# Antibody design against a Pseudomonas DUF2789 protein

The target is a DUF2789 domain-containing protein from an unclassified Pseudomonas.

Target sequence: MDAPIHPFSEIFQQLGLNDDPVEIDRWLTTHGPLDNDVKLVDAPFWTDAQRAFLKENYIADSDWIVMIDQLNVALHEHKD

Starting Fv, with heavy chain (HC) and light chain (LC) each numbered sequentially: VH: EVKLLESGPGLVAPSESLSITCTISGFSHKNYVISWIRQPPGKGLEWLGVITSKGYKLFNSLFKSRLSITRDNSKSQVFLEMDSLQTDDTAMYYCAKQRSYFSLQYWGQGTSVTVSS VL: EIVMTQSPKFMSTSIGDRVNITCKATQNIKGVLTWYQQKPGQSPQALIFLASKRDTGVPARFTGSGSGTDFTLTINNVKSEDLADYFCLQLYGIEYTFGSGTKLEIK

This is the structural model for those sequences.
Amino acid sequence: MDAPIHPFSEIFQQLGLNDDPVEIDRWLTTHGPLDNDVKLVDAPFWTDAQRAFLKENYIADSDWIVMIDQLNVALHEHKD
Amino acid sequence: EVKLLESGPGLVAPSESLSITCTISGFSHKNYVISWIRQPPGKGLEWLGVITSKGYKLFNSLFKSRLSITRDNSKSQVFLEMDSLQTDDTAMYYCAKQRSYFSLQYWGQGTSVTVSS
Amino acid sequence: EIVMTQSPKFMSTSIGDRVNITCKATQNIKGVLTWYQQKPGQSPQALIFLASKRDTGVPARFTGSGSGTDFTLTINNVKSEDLADYFCLQLYGIEYTFGSGTKLEIK
């Protein structure tokens, strides 16, 4: 619980994506919403390296787990 | 439409514990991120913590030792517990659904908690 | 912890005026700032997110500006329904922090 926690935008930096918040908002709008059946790690737009990062860190003891789960929610959020 | 409703004890004696339930409705699935916020009378807002859809948590470091946040997705409920209440914990307590990391978009109406002998 | 310093604490204004409310952050928050309006007896409602984007249904007379550490909410052509408390919130850091608030009163 005292381990370093990363700001949400740092996930985008790790994924090799633009981590500017306006660009993050645009990216989420462009790539989401995922169908409810599609798991975050199974989305079609990840490169092999991006998918590997997400798979490795979508686990309970990862420093990134809170922010990856927020990314998962953001990519499944439907904007009516 | 998405609705959040807080339900709490109203009055709590000093040194006792607080338990508040946030019930979420109008959402088609259970993938949501919930923050807890409080507002002491006549004062500003204090963020208490967040729980993600899979139950991972972050807390305001000033309150971390006294807080617990849990969720029951089968009931669409999120729970806030706070220990060792004192009179300065008197506040309106809110739950809010986050919209990604951009905002606390949907807020409940709040539940008033008074800590008094 | 990122501290948000909001000013003024109180402002009294007239209908039709322009009002500026500022928030200053202790570090660069990359524009991840939301402005809230809280009318008497109500929970907060979002006005502006990502420093400058209006939330759905928010009148164009509310504008947000600024970057880095300095942010401004501008209310043009103040109306009686704008009587409220206003708060900024930064969501860039791992712990979210609110500004101290501004009470806007209408003469």

All structures and binding effects here are computed predictions that experiments would have to confirm.

## Step 1: HC 57 and LC 31

Threonine goes in place of both HC Lys57, which grazes target Val66 from CDR-H2, and LC Gly31, which has no stable contact in CDR-L1. Computed binding goes up, and the pair becomes the running best. HC Thr57 still grazes Val66, LC Thr31 brushes target Pro21 and Val22, and LC Ile94 loses target Pro7. These contacts do not explain the gain.

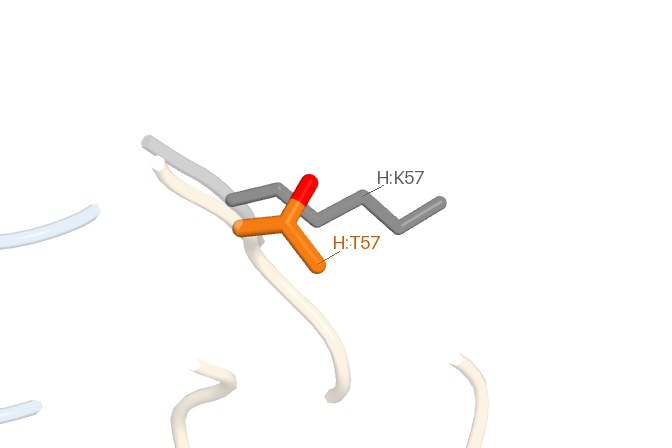
Threonine in place of HC Lys57, with the old side chain gray, the new orange, and no target residue (blue in other close-ups) near enough to draw. In every panel, a dashed line is a polar contact in that particular model; the text goes by what most predictions agree on, which may be fewer bonds.

## Step 2: LC 31 and 94

This step puts arginine in place of LC Thr31, beside target Pro21 and Val22, and threonine in place of LC Ile94, which rests on target Ile5 from CDR-L3. The predicted effect is negative, and both are dropped. Arg31 lies against Val22, while Thr94 covers Ile5, His6 and Pro7. A charge against a nonpolar surface may be costly, but neither substitution is isolated.

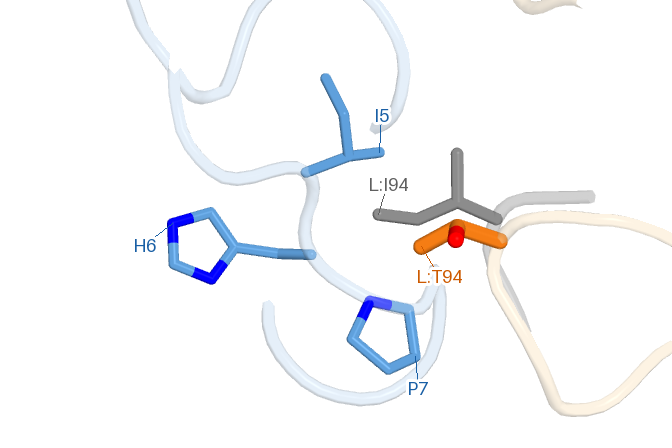
Threonine in place of LC Ile94, with target Ile5, His6 and Pro7.

## Step 3: HC 56 and 98

Asparagine goes in place of HC Tyr56, whose CDR-H2 ring covers target Ala60, Ile65 and Asp69, and histidine in place of HC Gln98, near target Gln70 and Glu77 in CDR-H3. The pair scores below the running best and is discarded. His98 only skims Glu77. Asn56 keeps Ile65 and hydrogen-bonds to Asp69, but HC Ser53 and Lys54 lose their bonds to that aspartate, a plausibly poor trade.

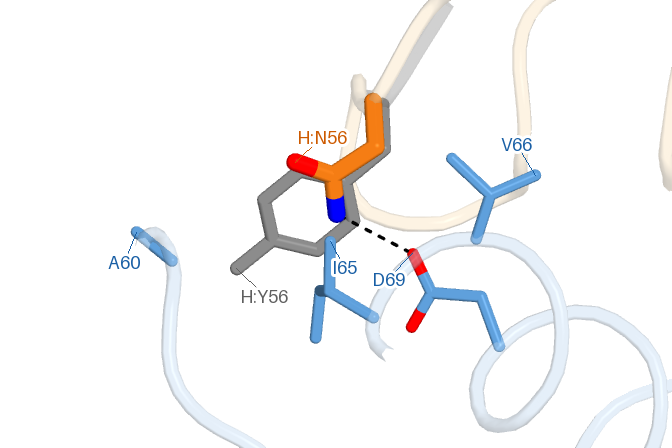
Asparagine in place of HC Tyr56, with target Ala60, Ile65, Val66 and Asp69.

## Step 4: HC 56 and LC 32

Isoleucine in place of HC Tyr56, again removing the ring from target Ala60, Ile65 and Asp69, accompanies tryptophan in place of LC Val32, which sits on target Pro21. The modelled interface deteriorates sharply, so neither stays. Ile56 meets only target Ile65 and Val66, Trp32 spreads over target Phe8, Ser9, Pro21 and Ile24, and HC Ser100 loses a hydrogen bond to target Glu77. Lost aromatic coverage, crowding by tryptophan, or both could be responsible.

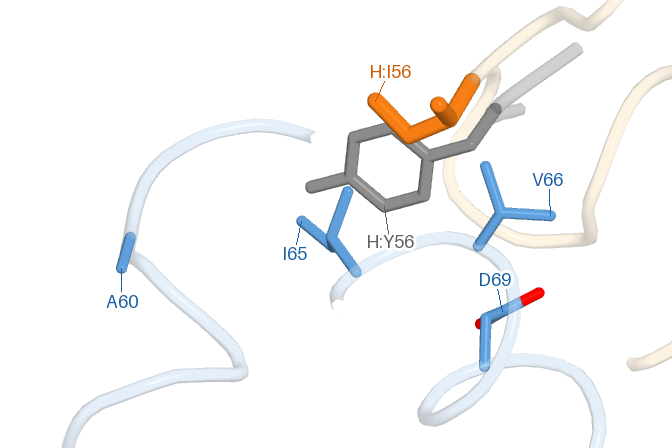
Isoleucine in place of HC Tyr56, with target Ala60, Ile65, Val66 and Asp69.

## Step 5: HC 102

Tryptophan goes in place of HC Phe102, a CDR-H3 residue lying against target Ile24 and Asp25. Computed binding holds level, and phenylalanine stays. The larger ring touches the same residues, apparently adding nothing useful.

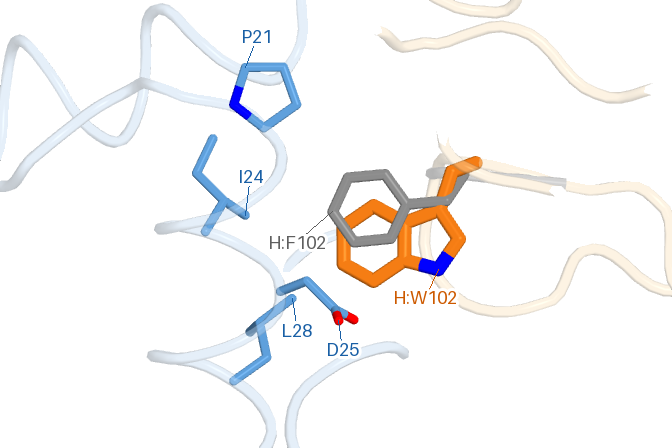
Tryptophan in place of HC Phe102, with target Pro21, Ile24, Asp25 and Leu28.

## Step 6: HC 31 and LC 49

This step tries aspartate in place of HC Asn31, which contacts target Val73 from CDR-H1, and glycine in place of framework LC Phe49, which grazes target Asp25. The calculation is indifferent, and neither is kept. Asp31 only brushes target Asn72, Val73 and His76, Gly49 has no lasting contact, and the bond from HC Ser100 to target Glu77 disappears. These interactions seem to carry little weight.

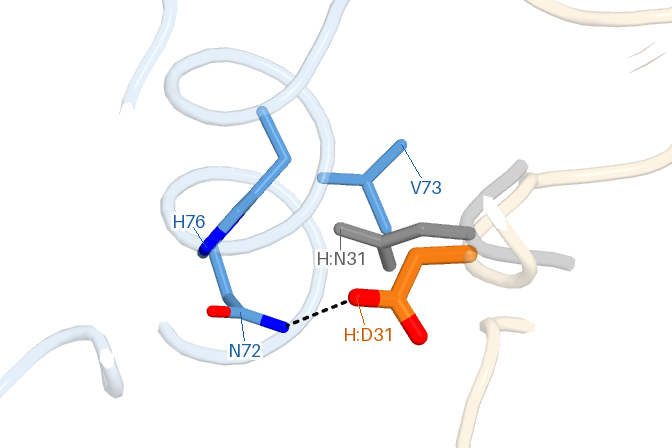
Aspartate in place of HC Asn31, with target Asn72, Val73 and His76.

## Step 7: HC 58

Valine goes in place of HC Leu58, which spans target Ile5 and Val66 from CDR-H2. It scores alongside the running best, which remains unchanged. The shorter side chain keeps only Val66, suggesting that reaching Ile5 from here is optional.

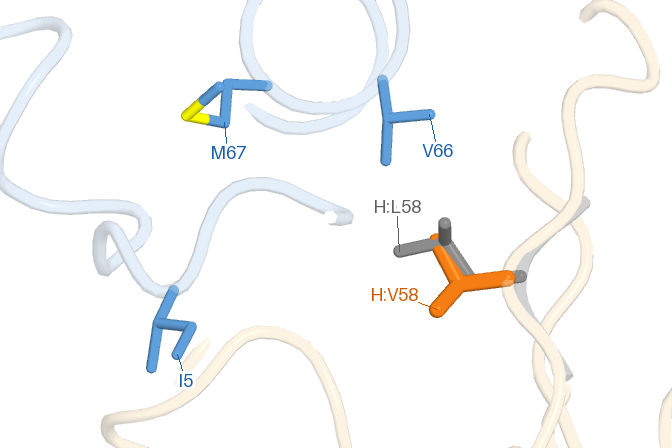
Valine in place of HC Leu58, with target Ile5, Val66 and Met67.

## Step 8: LC 31

The substitution is alanine in place of LC Thr31, at the edge of target Pro21 and Val22. The predicted effect is neutral, and threonine remains. Alanine makes the same faint contacts, so the hydroxyl appears unnecessary.

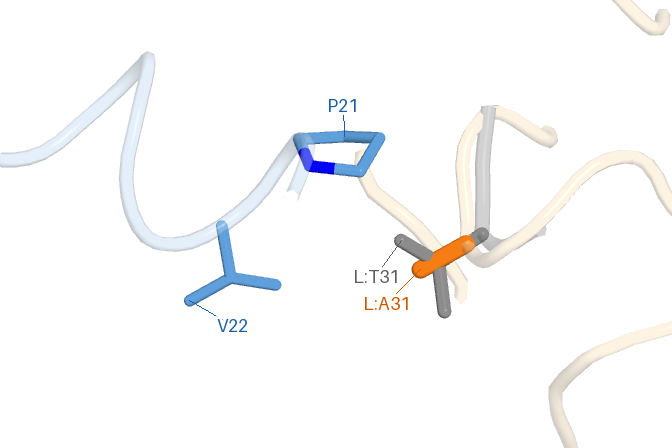
Alanine in place of LC Thr31, with target Pro21 and Val22.

## Step 9: HC 31 and 105, LC 32 and 94

Leucine goes in place of HC Asn31, on target Val73, and lysine in place of HC Gln105, near target Glu77. With them come alanine in place of LC Val32, on target Pro21, and threonine in place of LC Ile94, on target Ile5. The modelled interface improves, and all four enter the running best.

Leu31 meets target His76, Ala32 retains Pro21, and Thr94 covers target Ile5, His6 and Pro7. Lys105 and HC Arg99 both form salt bridges with target Asp80. Positive charge may suit this acidic tail, though credit cannot be assigned. Thr94's presence here hints that LC Arg31 was the liability in step 2.

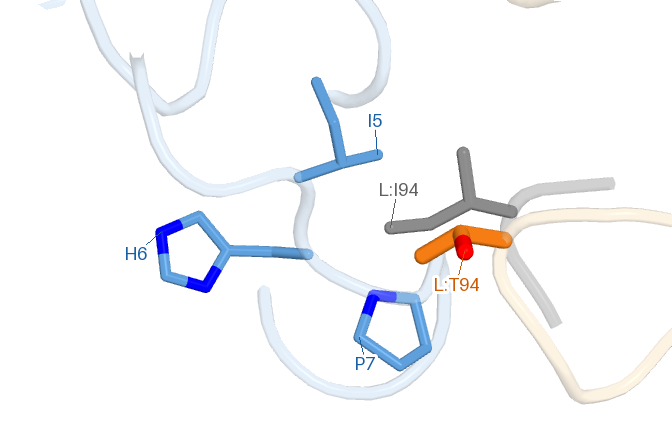
Threonine in place of LC Ile94, with target Ile5, His6 and Pro7.

## Step 10: LC 94

Glycine goes in place of LC Thr94, which lies along target Ile5, His6 and Pro7. Computed binding is essentially unchanged, and threonine stays. Those contacts become marginal and HC Tyr56 loses target Val66, so close packing on the N-terminal loop seems dispensable.

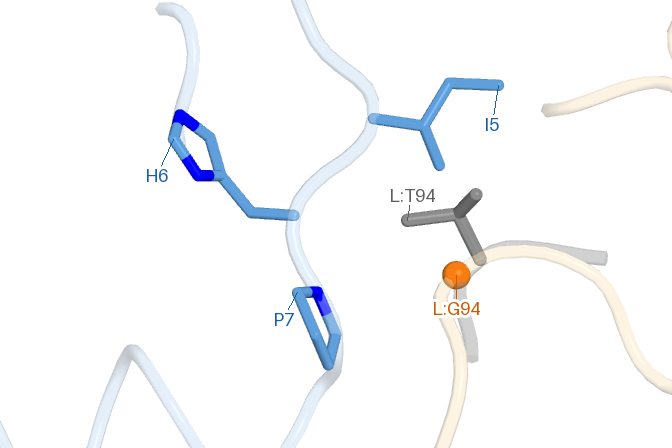
Glycine in place of LC Thr94, with target Ile5, His6 and Pro7.

## Step 11: LC 92

This step puts phenylalanine in place of LC Tyr92, which skims target Pro7 and Ser9 from CDR-L3. The calculation shows no preference, so tyrosine is retained. Phenylalanine skims the same residues, and HC Arg99 loses its salt bridge to target Asp80. Neither hydroxyl nor bridge appears essential.

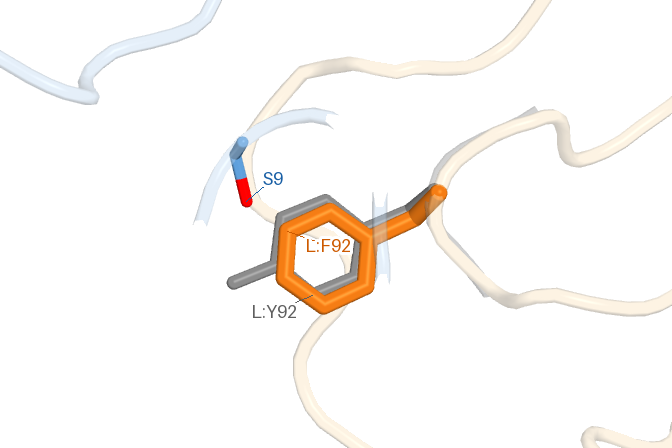
Phenylalanine in place of LC Tyr92, with target Ser9.

## Step 12: HC 58 and 102

Arginine goes in place of HC Leu58, on target Ile5 and Val66, and serine in place of HC Phe102, now on target Phe8, Pro21 and Ile24. The pair scores level with the running best and is not adopted. Arg58 keeps both contacts and hydrogen-bonds to the backbone of target His6. Ser102 loses contact, but HC Tyr101 takes over Pro21 and Ile24. These gains may offset the missing ring, the lost contact between HC Tyr56 and Val66, and the loss of both salt bridges to target Asp80.

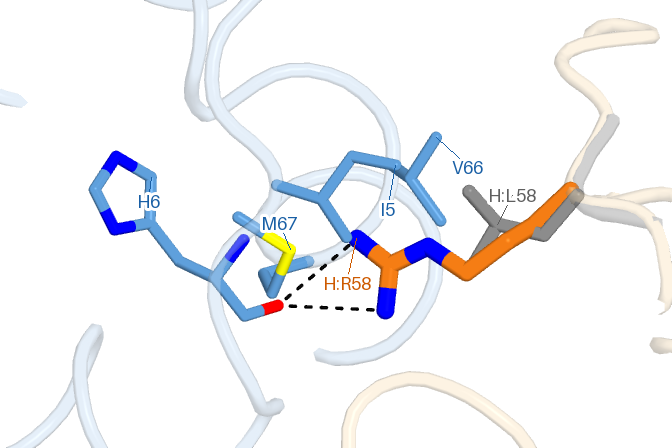
Arginine in place of HC Leu58, with target Ile5, His6, Val66 and Met67.

## Step 13: HC 100

Glycine goes in place of HC Ser100, which rests on target Ala74 from CDR-H3. The calculation favors it, making this the running best. Gly100 hydrogen-bonds through its backbone to target Glu77. HC Leu31 gains target Val73, and HC Val33 and Thr52 gain target Gln70, although HC Lys105 loses its bridge to target Asp80. Removing the side chain probably lets the heavy chain settle closer to this helix.

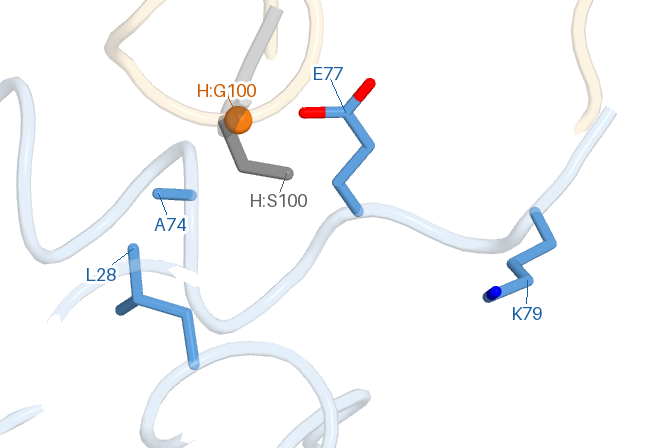
Glycine in place of HC Ser100, with target Leu28, Ala74, Glu77 and Lys79.

## Step 14: HC 29 and 101

Tyrosine in place of HC His29, which grazes target Asn36 and His78 from CDR-H1, joins tryptophan in place of HC Tyr101, which contacts target Phe8 and Gln70. Computed binding goes down, and both are dropped.

Tyr29 hydrogen-bonds to the Asn36 backbone and touches target His76. Trp101 reaches target Phe8, Ile11, Phe12, Ile24, Leu28 and Leu71, and LC Tyr96 gains Phe8. However, LC Ala32, Leu50 and Thr94 lose target Pro21, Val22 and Met67, respectively. The added bulk may displace the light chain, though either substitution could be responsible.

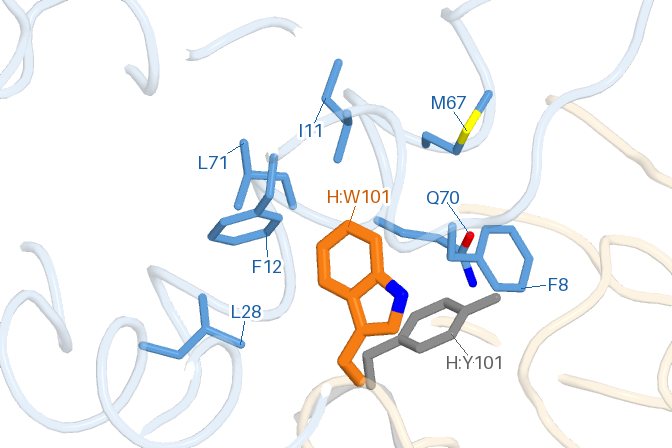
Tryptophan in place of HC Tyr101, with target Phe8, Ile11, Phe12, Leu28, Met67, Gln70 and Leu71.

## Step 15: LC 96

Glycine goes in place of LC Tyr96, which brushes target Gln70 from CDR-L3. The predicted effect is negligible, and tyrosine stays. Glycine makes no stable contact, while HC His29 picks up target His76. The ring apparently contributes little at this stage.

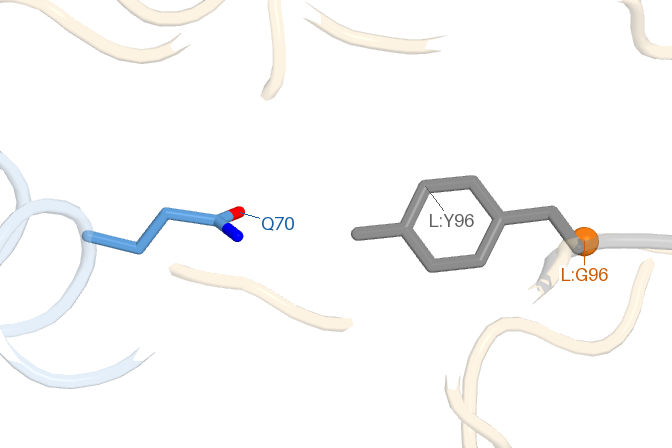
Glycine in place of LC Tyr96, with target Gln70.

## The resulting design

The overall best comes from step 13 and scores far above the start, with a confidently predicted interface. It carries HC Leu31, Thr57, Gly100 and Lys105, and LC Thr31, Ala32 and Thr94.

Final sequence: VH: EVKLLESGPGLVAPSESLSITCTISGFSHKLYVISWIRQPPGKGLEWLGVITSKGYTLFNSLFKSRLSITRDNSKSQVFLEMDSLQTDDTAMYYCAKQRGYFSLKYWGQGTSVTVSS VL: EIVMTQSPKFMSTSIGDRVNITCKATQNIKTALTWYQQKPGQSPQALIFLASKRDTGVPARFTGSGSGTDFTLTINNVKSEDLADYFCLQLYGTEYTFGSGTKLEIK

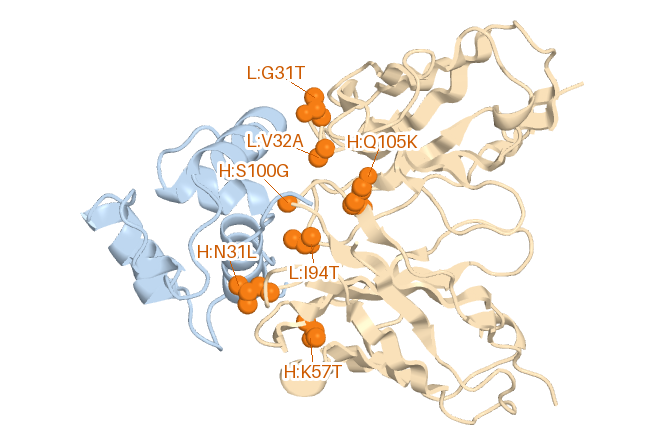
The final complex, with target pale blue, binder pale orange, and side chains that differ from the start as orange spheres.

## What the predictions favor

The modelled interface centers on the target helix running from Ile65 to His76. The predictions favor keeping the hydrogen bonds to target Asp69 from the HC Thr52 hydroxyl and the Ser53 and Lys54 backbone, with HC Tyr56 alongside. Both replacements of that ring are disfavored, although neither is tested alone. Nonpolar HC Leu31 and Val33 cover target Val73.

Glycine at HC 100, with its backbone bond to target Glu77, is the only isolated gain. HC Lys97 keeps a salt bridge to Glu77, whereas bridges to target Asp80 appear expendable.

Around target Phe8, Pro21 and Ile24, the predictions favor moderate bulk: tyrosine at HC 101 and a small residue at LC 32. Tryptophan at either position appears only in disfavored combinations, as does arginine at LC 31, so these are best avoided even though they add contacts. HC 58 and 102 and LC 92, 94 and 96 tolerate change with little predicted effect.